A nanobody against the bacterial protein annotated as RNA signal recognition particle 4.5S RNA

Let's begin with the surface our nanobody covers. Two helical stretches of the target lie near each other, with loops and a short piece of strand beside them. Together they offer a mixture of nonpolar side chains, exposed backbone and charges of both signs. The target is a bacterial protein annotated as RNA signal recognition particle 4.5S RNA.

Here is the target sequence: MTYIDGYLAPVPAHKREAYIALGKKTGAVLMEYGALRIVESWIDDESGDDSQFHAEDARGDLENRTDGMVTTFAQAMRTQGDEGVVFSWVEWPDKETRDRGLAAAMADPRMQVNDEEGAFDGKRLIASGFTPILEF

And here is the starting nanobody: EVQLVESGGGVVQPGGSLRLSCAASGSISSMSQPAWYRQAPGKQRELVALIMRQIGEYSADSVKGRFTISRVNAKDTVYLQMNSLRPEDTALYYCYMLDPTEEPGIRYWGQGTLVTVSS

Predicted starting complex, target first:
Amino acid sequence: MTYIDGYLAPVPAHKREAYIALGKKTGAVLMEYGALRIVESWIDDESGDDSQFHAEDARGDLENRTDGMVTTFAQAMRTQGDEGVVFSWVEWPDKETRDRGLAAAMADPRMQVNDEEGAFDGKRLIASGFTPILEF
Amino acid sequence: EVQLVESGGGVVQPGGSLRLSCAASGSISSMSQPAWYRQAPGKQRELVALIMRQIGEYSADSVKGRFTISRVNAKDTVYLQMNSLRPEDTALYYCYMLDPTEEPGIRYWGQGTLVTVSS
């Protein structure tokens, strides 16, 4: 039904307001090109311990974990210092519309951001497109 | 504050045509996502058609090739041309626009115009 682009980015906490300001500008552009809904969300370091996300047998494996095992978005993004993680997504009517709209949006001059306006290191952004396989 | 008023709904036979109009009480030139949604009895509201900046439009698969959305900024009006109407097109049709200049953006909805397609 809808099509989703998902994003993860590490963002310094002291640049959180700059990130929000940039997101309002770029989000408005995406909406003009057919995005239906955009959510930007900041990681909650107090969202619970691993027992809320892992079954008992998996928790046992995690307690014996080897180097390099990753269980959180912050670990996956290798956050440093005051960095949080922004988990974001953009909903589109379908993939065909998303392909046309995203390409046009990225070519729009309003999507250009100089280094002084940047809120995070763009090379550390990761993203993928997703087709929903189950909705309630 | 902008108000949207739909008109042009009515009863039509299958295969017929209707043109819906959405008149805005203010300028629509700065508005994003001029669109039409519809809600059939017992169903959720669904997007029917959407104008995309400079790259044409989106139409739902169920109406593609039959419905065309357009805007005339000089009249502050958005239209939905509906051709080859089918009984499953029976719904309350809503005009929608987004003003992206306010945080978090202001979504405007009309009150709806009823389209009934009956044999």

At the outset, the binder's CDR1 lies against target M31, E32 and A35. CDR2 reaches from target E32 and Y33 across to target P93, T97, R100 and A104, while CDR3 meets target K24 and M31. The numbers overlap between the chains, so I label the target's residues, and all others belong to the binder.

Each trial makes one or more replacements in the best design so far, which I call the parent sequence. Every structure and binding effect I describe is a computed prediction, and none is a measurement.

Trial 1 places R53N in CDR2, and predicted binding shifts favorably. The arginine makes a salt bridge with target E32, but it also brings positive charge near target R110. Asparagine gives up the bridge while keeping the backbone hydrogen bond with target E32 and the hydrogen bond to target Y33. Elsewhere, Q33 stops resting against target M31, and the backbone of I55 loses its bond to target R100. Relief of the charge repulsion may outweigh these losses. We carry R53N forward.

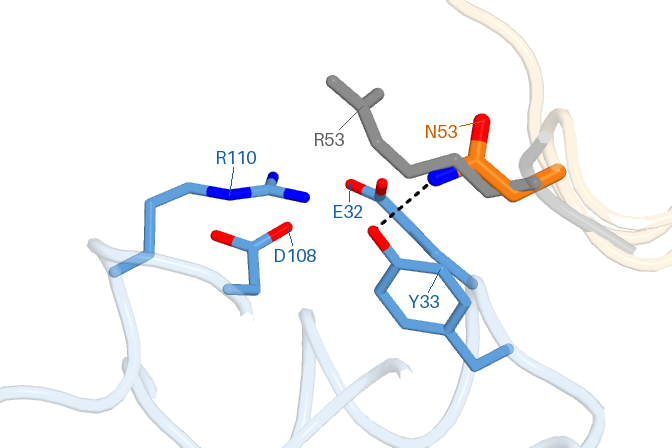
R53N beside target E32, Y33 and R110, with the old side chain gray, the new one orange and the target's residues blue. Throughout, dashed lines are the polar contacts of just the one model drawn; the text follows the consensus of the predictions, so the two can differ.

For trial 2, Y58F+L98Y+R107T, the affinity prediction is a decline from the parent sequence. In CDR2, phenylalanine covers target P93, D94 and T97 as tyrosine does, and in CDR3, Y98 takes over the leucine's contact with target M31. R107 only grazes target M31 and L36, and threonine makes no lasting contact. So little changes that the contacts don't explain the decline.

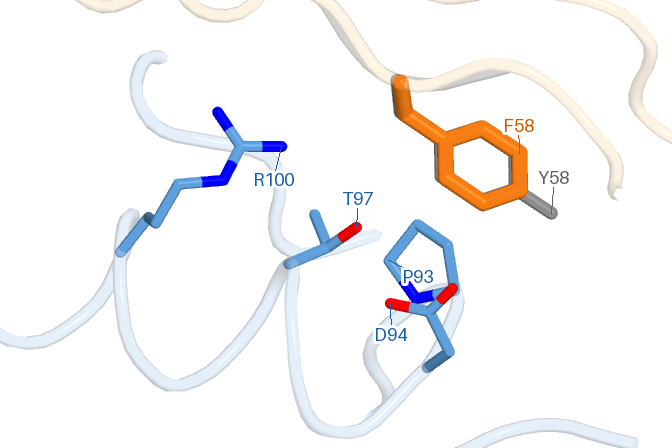
Y58F with target P93, D94, T97 and R100.

Trial 3 evaluates Q33K+Y58H+P104D, and this binder is predicted to bind far more weakly than the parent sequence. Q33 hydrogen bonds to the backbone of target M31 and A35. Lysine keeps only the latter bond and leans on target G34. H58 rests on target P93 and bonds to target T97, while D104 brushes target K24, where proline has no stable contact. Losing the glutamine's fit to the backbone is a plausible cost, though we can't separate the replacements.

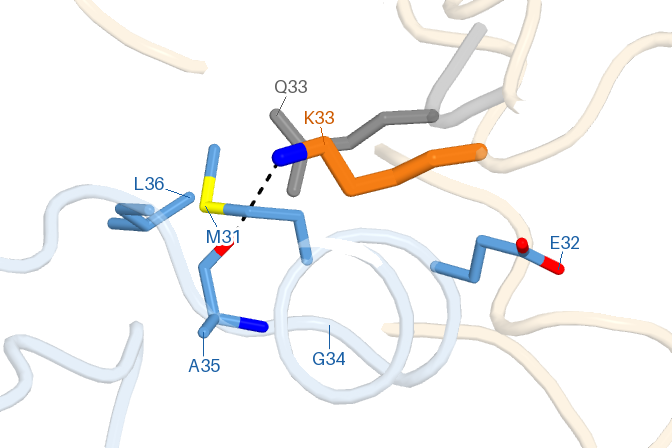
Q33K among target M31, G34, A35 and L36.

In trial 4, our calculations indicate that Y58E strongly disfavors complex formation. The tyrosine ring lies across target P93, D94 and T97, and with glutamate there is no reliable bound structure to inspect. My inference is that we both remove a flat packing surface and bring a negative charge toward target D94.

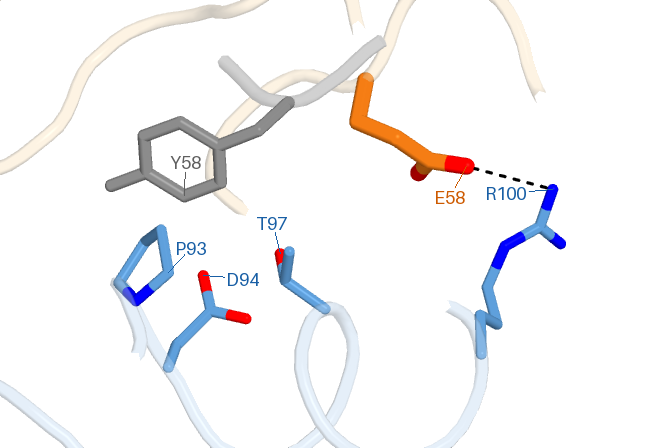
Y58E near target P93, D94, T97 and R100.

With Q33D+I55H+E103T introduced in trial 5, predicted affinity falls sharply. In the parent sequence, Q33 bonds to the target backbone, I55 sits against target Y33 and A104, and E103 lies along target K24. The replacements shorten the first side chain and charge it, make the second more polar, and neutralize the third. The variant can't be placed with confidence, so any of them could be responsible.

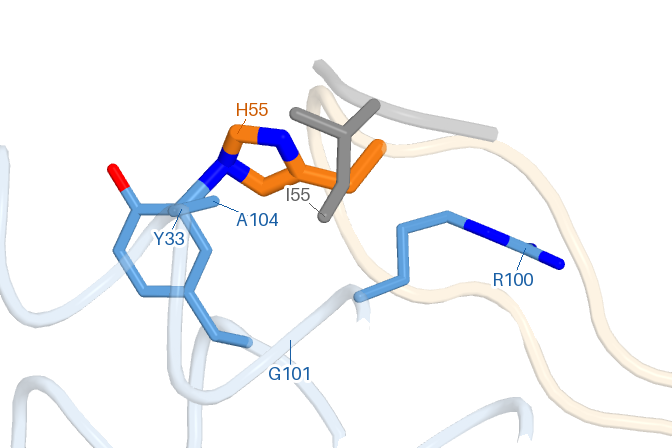
I55H with target Y33, R100, G101 and A104.

Trial 6 puts L50P into the parent sequence, and modelled binding shifts very unfavorably. The leucine makes only glancing contact with target G34, L36 and P93, yet the variant has no dependable binding position. Proline restricts the backbone and lacks an amide hydrogen, so it may distort the strand leading into the CDR2 loop.

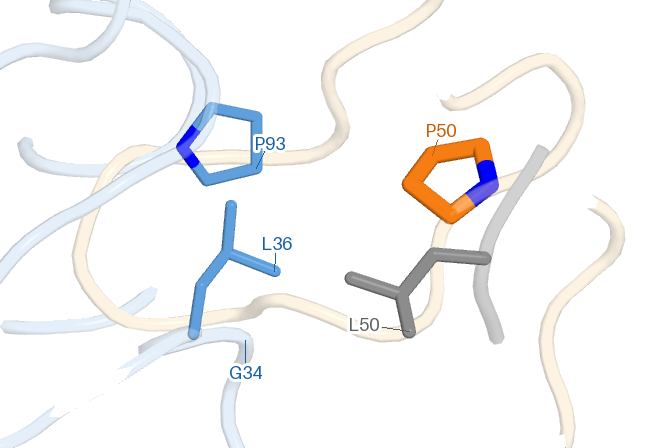
L50P laid onto the earlier design's pose, beside target G34, L36 and P93.

For trial 7, S32A, predicted affinity shows essentially no departure from the parent sequence. Serine and alanine both nestle against target E32, which suggests that the hydroxyl adds little at this CDR1 position. The parent sequence keeps its serine.

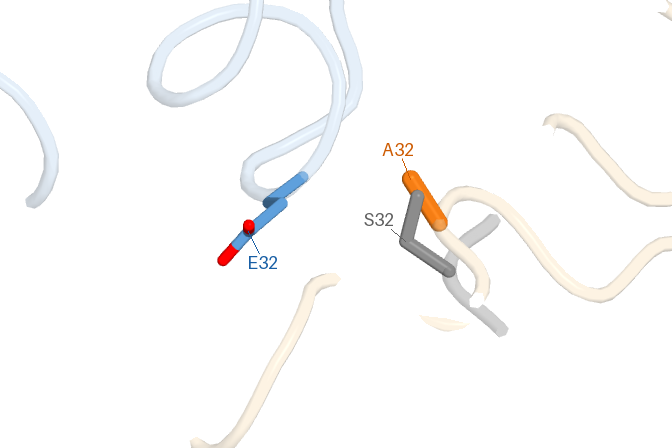
S32A next to target E32.

Trial 8 evaluates E57K, and we expect this binder to bind far more weakly. Position 57 in CDR2 hydrogen bonds to target R100 through its backbone, and lysine preserves that. The changes lie elsewhere. M52 leaves target Y33 and R100 for target G34, N53 loses its backbone bond with target E32, and P100 comes against that same glutamate. Reversing a charge in the neighborhood of a target arginine may unsettle the whole loop.

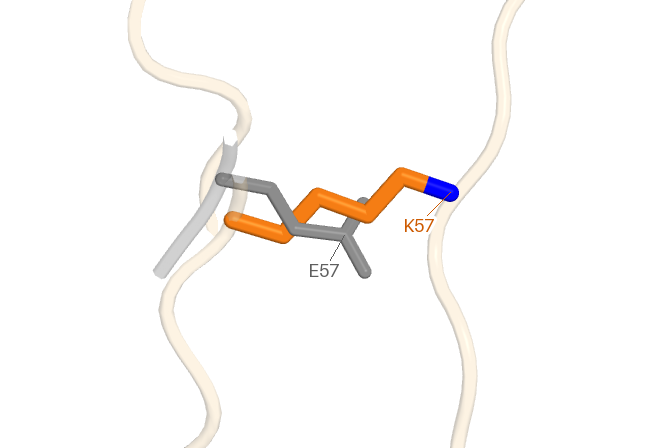
E57K, with no target residue close enough to be drawn.

In trial 9, the calculations indicate that N53R+E57D+P100H is roughly neutral toward complex formation. Arginine brings back both its salt bridge with target E32 and its closeness to target R110. D57 keeps the negative charge and the backbone bond to target R100. In CDR3, H100 gains a hydrogen bond to target E32, where proline makes no consistent contact. Gains and costs may cancel, and we adopt none of these replacements.

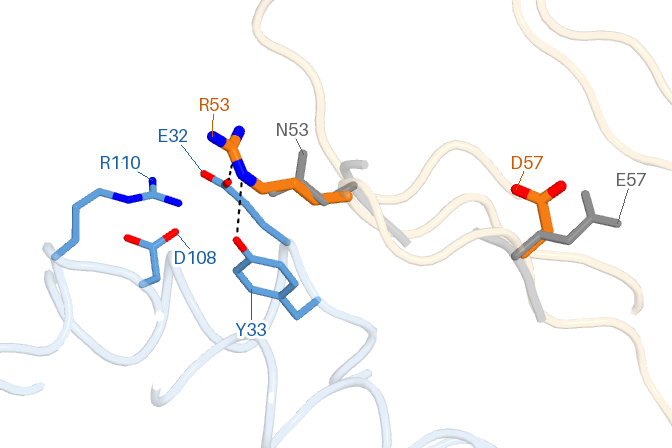
N53R+E57D with target E32, Y33, D108 and R110.

With N53M introduced in trial 10, computed affinity drops steeply. Methionine lies against target E32 and Y33 and retains the backbone bond, but the hydrogen bond to target Y33 is gone. Asparagine and arginine both supply that bond, so I infer that nonpolar contact is a poor substitute for it.

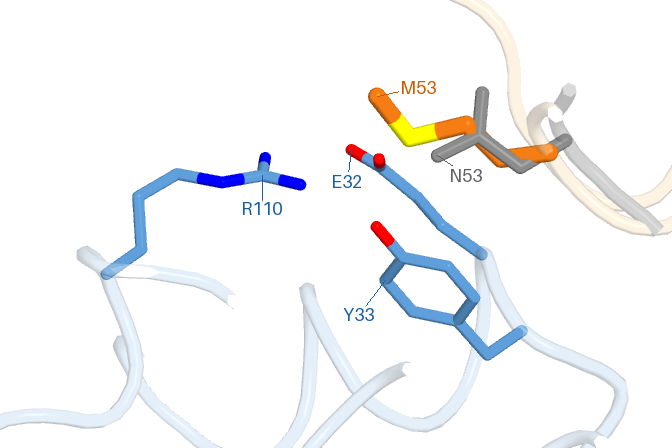
N53M beside target E32, Y33 and R110.

In trial 11, E57Y, placed in the parent sequence, shifts predicted binding very unfavorably. The backbone bond to target R100 dwindles to a faint touch. M52 also trades target R100 for target G34, and N53 lets go of target Y33. As with lysine, removing the acid disturbs the neighbors, so the negative charge may help position CDR2.

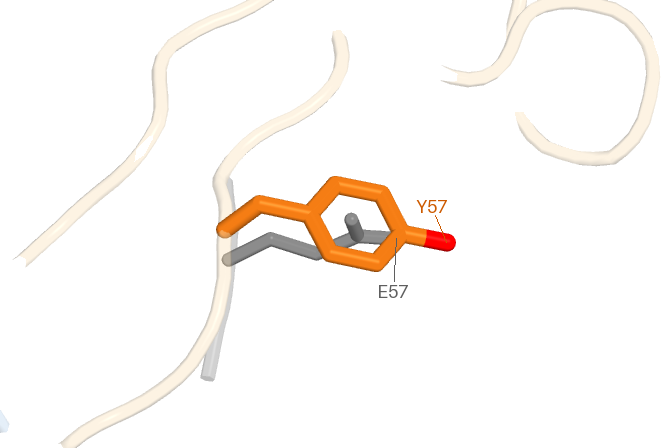
E57Y, with no target residue near enough to appear.

For trial 12, N53S+Y58F+L98I, the prediction is a decline in affinity. Serine still touches target E32 and Y33, but without the asparagine's hydrogen bonds. F58 stays on target P93 and D94 while losing target T97, and I98 scarcely reaches target M31. I55 does regain its backbone bond to target R100, but each replaced position gives something up, and we can't apportion the cost.

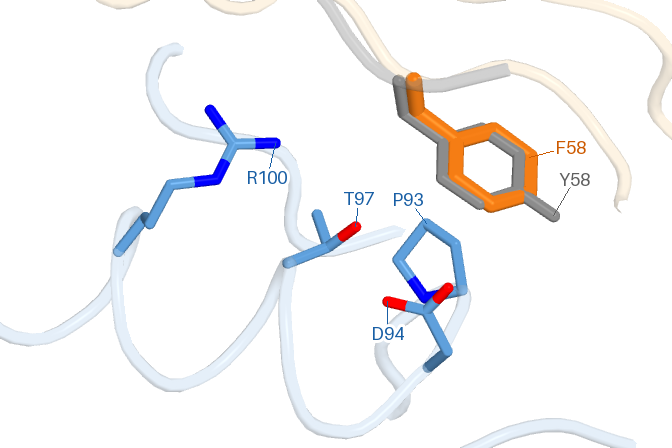
Y58F alongside target P93, D94, T97 and R100.

Trial 13 evaluates M52E+Y58K+P100S, a binder predicted to bind far more weakly than the parent sequence. No trustworthy complex emerges, so we reason from the old contacts. M52 lies against target Y33, T97 and R100, Y58 covers the adjoining patch around target P93, and P100 has no regular partner. Putting charges at both packing positions seems the likeliest trouble.

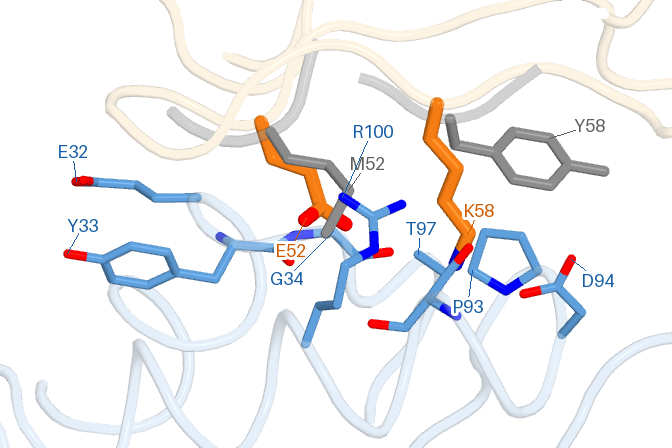
M52E+Y58K laid onto the earlier design's pose, with target Y33, P93, D94, T97 and R100.

In trial 14, our calculations indicate that Q33M+Y58Q+P100K strongly disfavors the complex, and again the bound arrangement is uncertain. Methionine can't reproduce the glutamine's hydrogen bonds to the target backbone, Q58 has no ring to lay on target P93, and K100 adds a charge at a previously unengaged position. Any or all of these could matter.

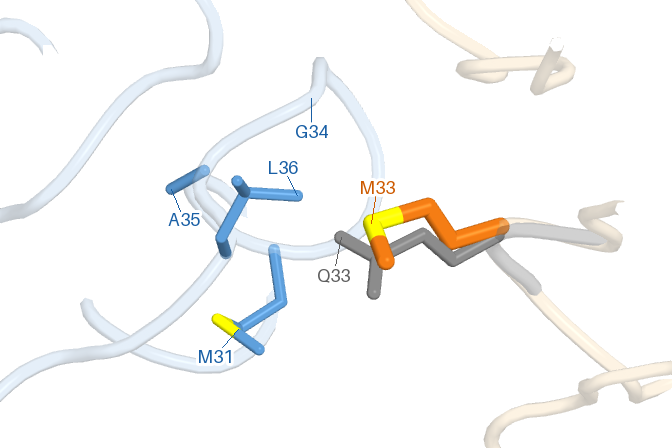
Q33M laid onto the earlier design's pose, with target M31, G34, A35 and L36.

With S32D introduced in trial 15, predicted affinity falls a long way. We have no reliable structure for the variant, but remember that the serine sits directly against target E32. Since alanine is tolerated here, the likely problem is a larger, negative side chain pressed toward that glutamate.

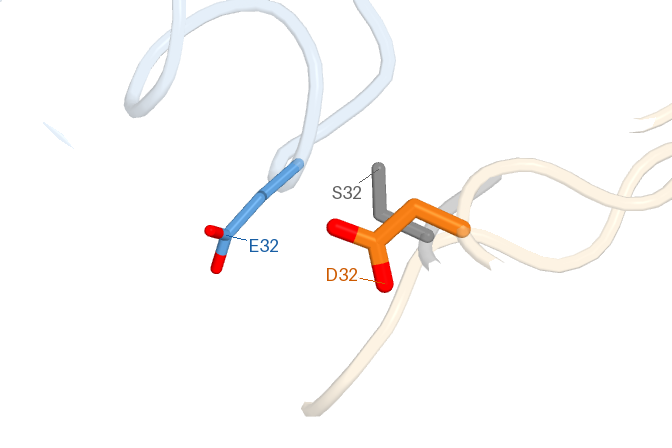
S32D next to target E32.

Trial 16 places Y58H+L98Y+E103D in the parent sequence, and predicted binding shifts favorably. Histidine keeps a ring on target P93 and T97, adds a hydrogen bond to that threonine, and no longer leans on target D94. Y98 maintains the contact with target M31. D103 forms a salt bridge with target K24, which E103 merely lies against in the parent sequence. Elsewhere, R107 gains a bond to the backbone of target L36, although framework D61 comes near the like charge of target D94.

The new polar contacts plausibly explain the gain, but no single replacement can take the credit. Notice that Y58H and L98Y each appear earlier in combinations that fare worse. We carry all three replacements forward, alongside R53N.

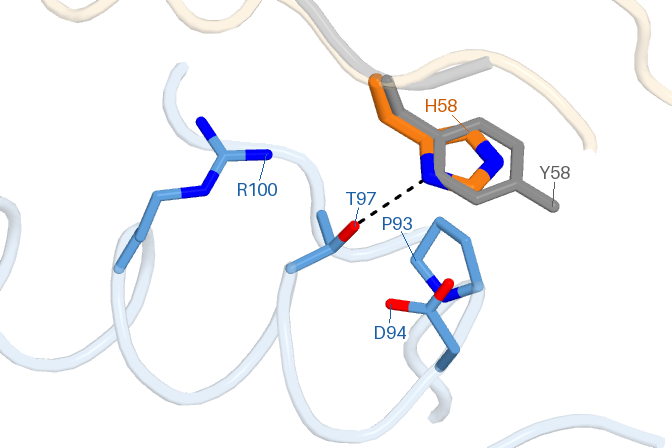
Y58H with target P93, D94, T97 and R100.

For trial 17, M52A+E57T+Y98L, the affinity prediction is a large decline from the new parent sequence. Alanine gives up the methionine's packing on target Y33, T97 and R100 and only skims the surface. T57 loses the backbone bond to target R100, while L98 still meets target M31. Nearby, N53 loses target Y33, and I55 moves from target A104 to target R100. I suspect the CDR2 replacements most, though the trial doesn't isolate them.

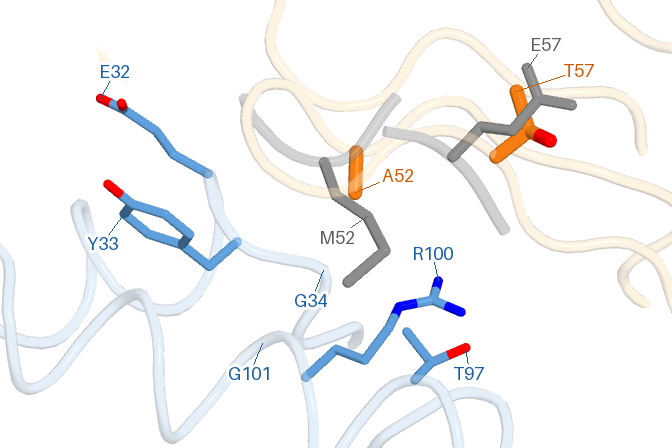
M52A+E57T with target E32, Y33, G34, T97 and R100.

Trial 18 evaluates G56I, and this binder is predicted to bind far more weakly than the parent sequence. The glycine has no persistent target contact, and isoleucine only brushes target Y33 and R100. Yet S32 comes off target E32, N53 loses a hydrogen bond to that glutamate, and M52 leaves target T97. New contacts appear, including framework Q44 with target M1 and L47 with target T97. Glycine may permit a turn that a bulky, branched residue can't, so that the binder sits differently.

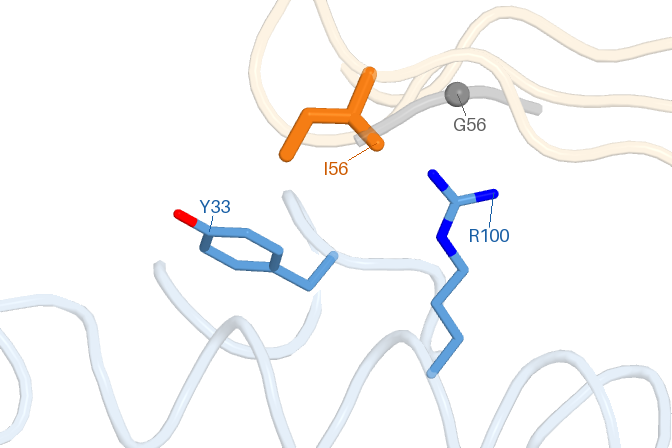
G56I near target Y33 and R100.

That leaves the design from trial 16 as the best overall. It carries R53N+Y58H+L98Y+E103D, its interface is modelled with confidence, and it is predicted to bind more strongly than the start.

Here is its sequence: EVQLVESGGGVVQPGGSLRLSCAASGSISSMSQPAWYRQAPGKQRELVALIMNQIGEHSADSVKGRFTISRVNAKDTVYLQMNSLRPEDTALYYCYMYDPTEDPGIRYWGQGTLVTVSS

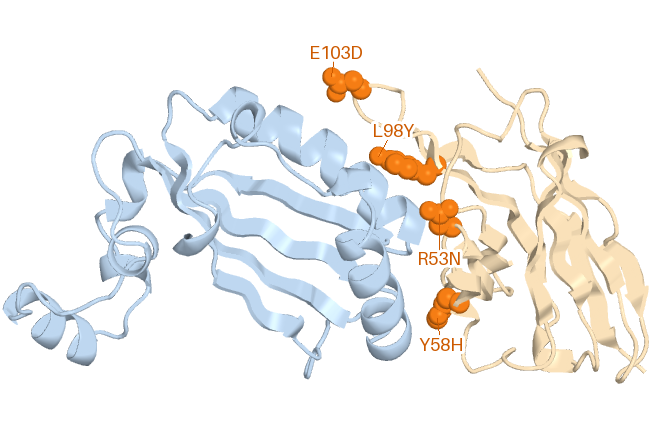
The whole final complex, with the target pale blue, the binder pale orange and the side chains that differ from the start as orange spheres.

So what does this target want from a binder? The predictions favor an interface carried mainly by CDR2. They favor nonpolar side chains like M52 and I55 around target Y33, and a neutral hydrogen-bonding residue at 53, where asparagine does best. Position 57 appears to need an acid, and position 58 a ring over target P93, preferably with a polar group, as in histidine or tyrosine.

Around that core, they favor a small, uncharged residue at 32 and a glutamine at 33 to bond with the target backbone. In CDR3, the favored combination has tyrosine at 98 on target M31, aspartate at 103 facing target K24, and arginine at 107 reaching the backbone of target L36. The evidence for positions 33, 52, 55 and all of CDR3 comes from combined replacements, so hold those preferences more loosely.

The predictions argue against acids at 32 or 58, which face the target's own acids, against methionine at 53, and against lysine or tyrosine at 57. They also disfavor proline at 50 and bulk at 56, positions that make little contact themselves but seem to hold CDR2 in the shape this surface needs.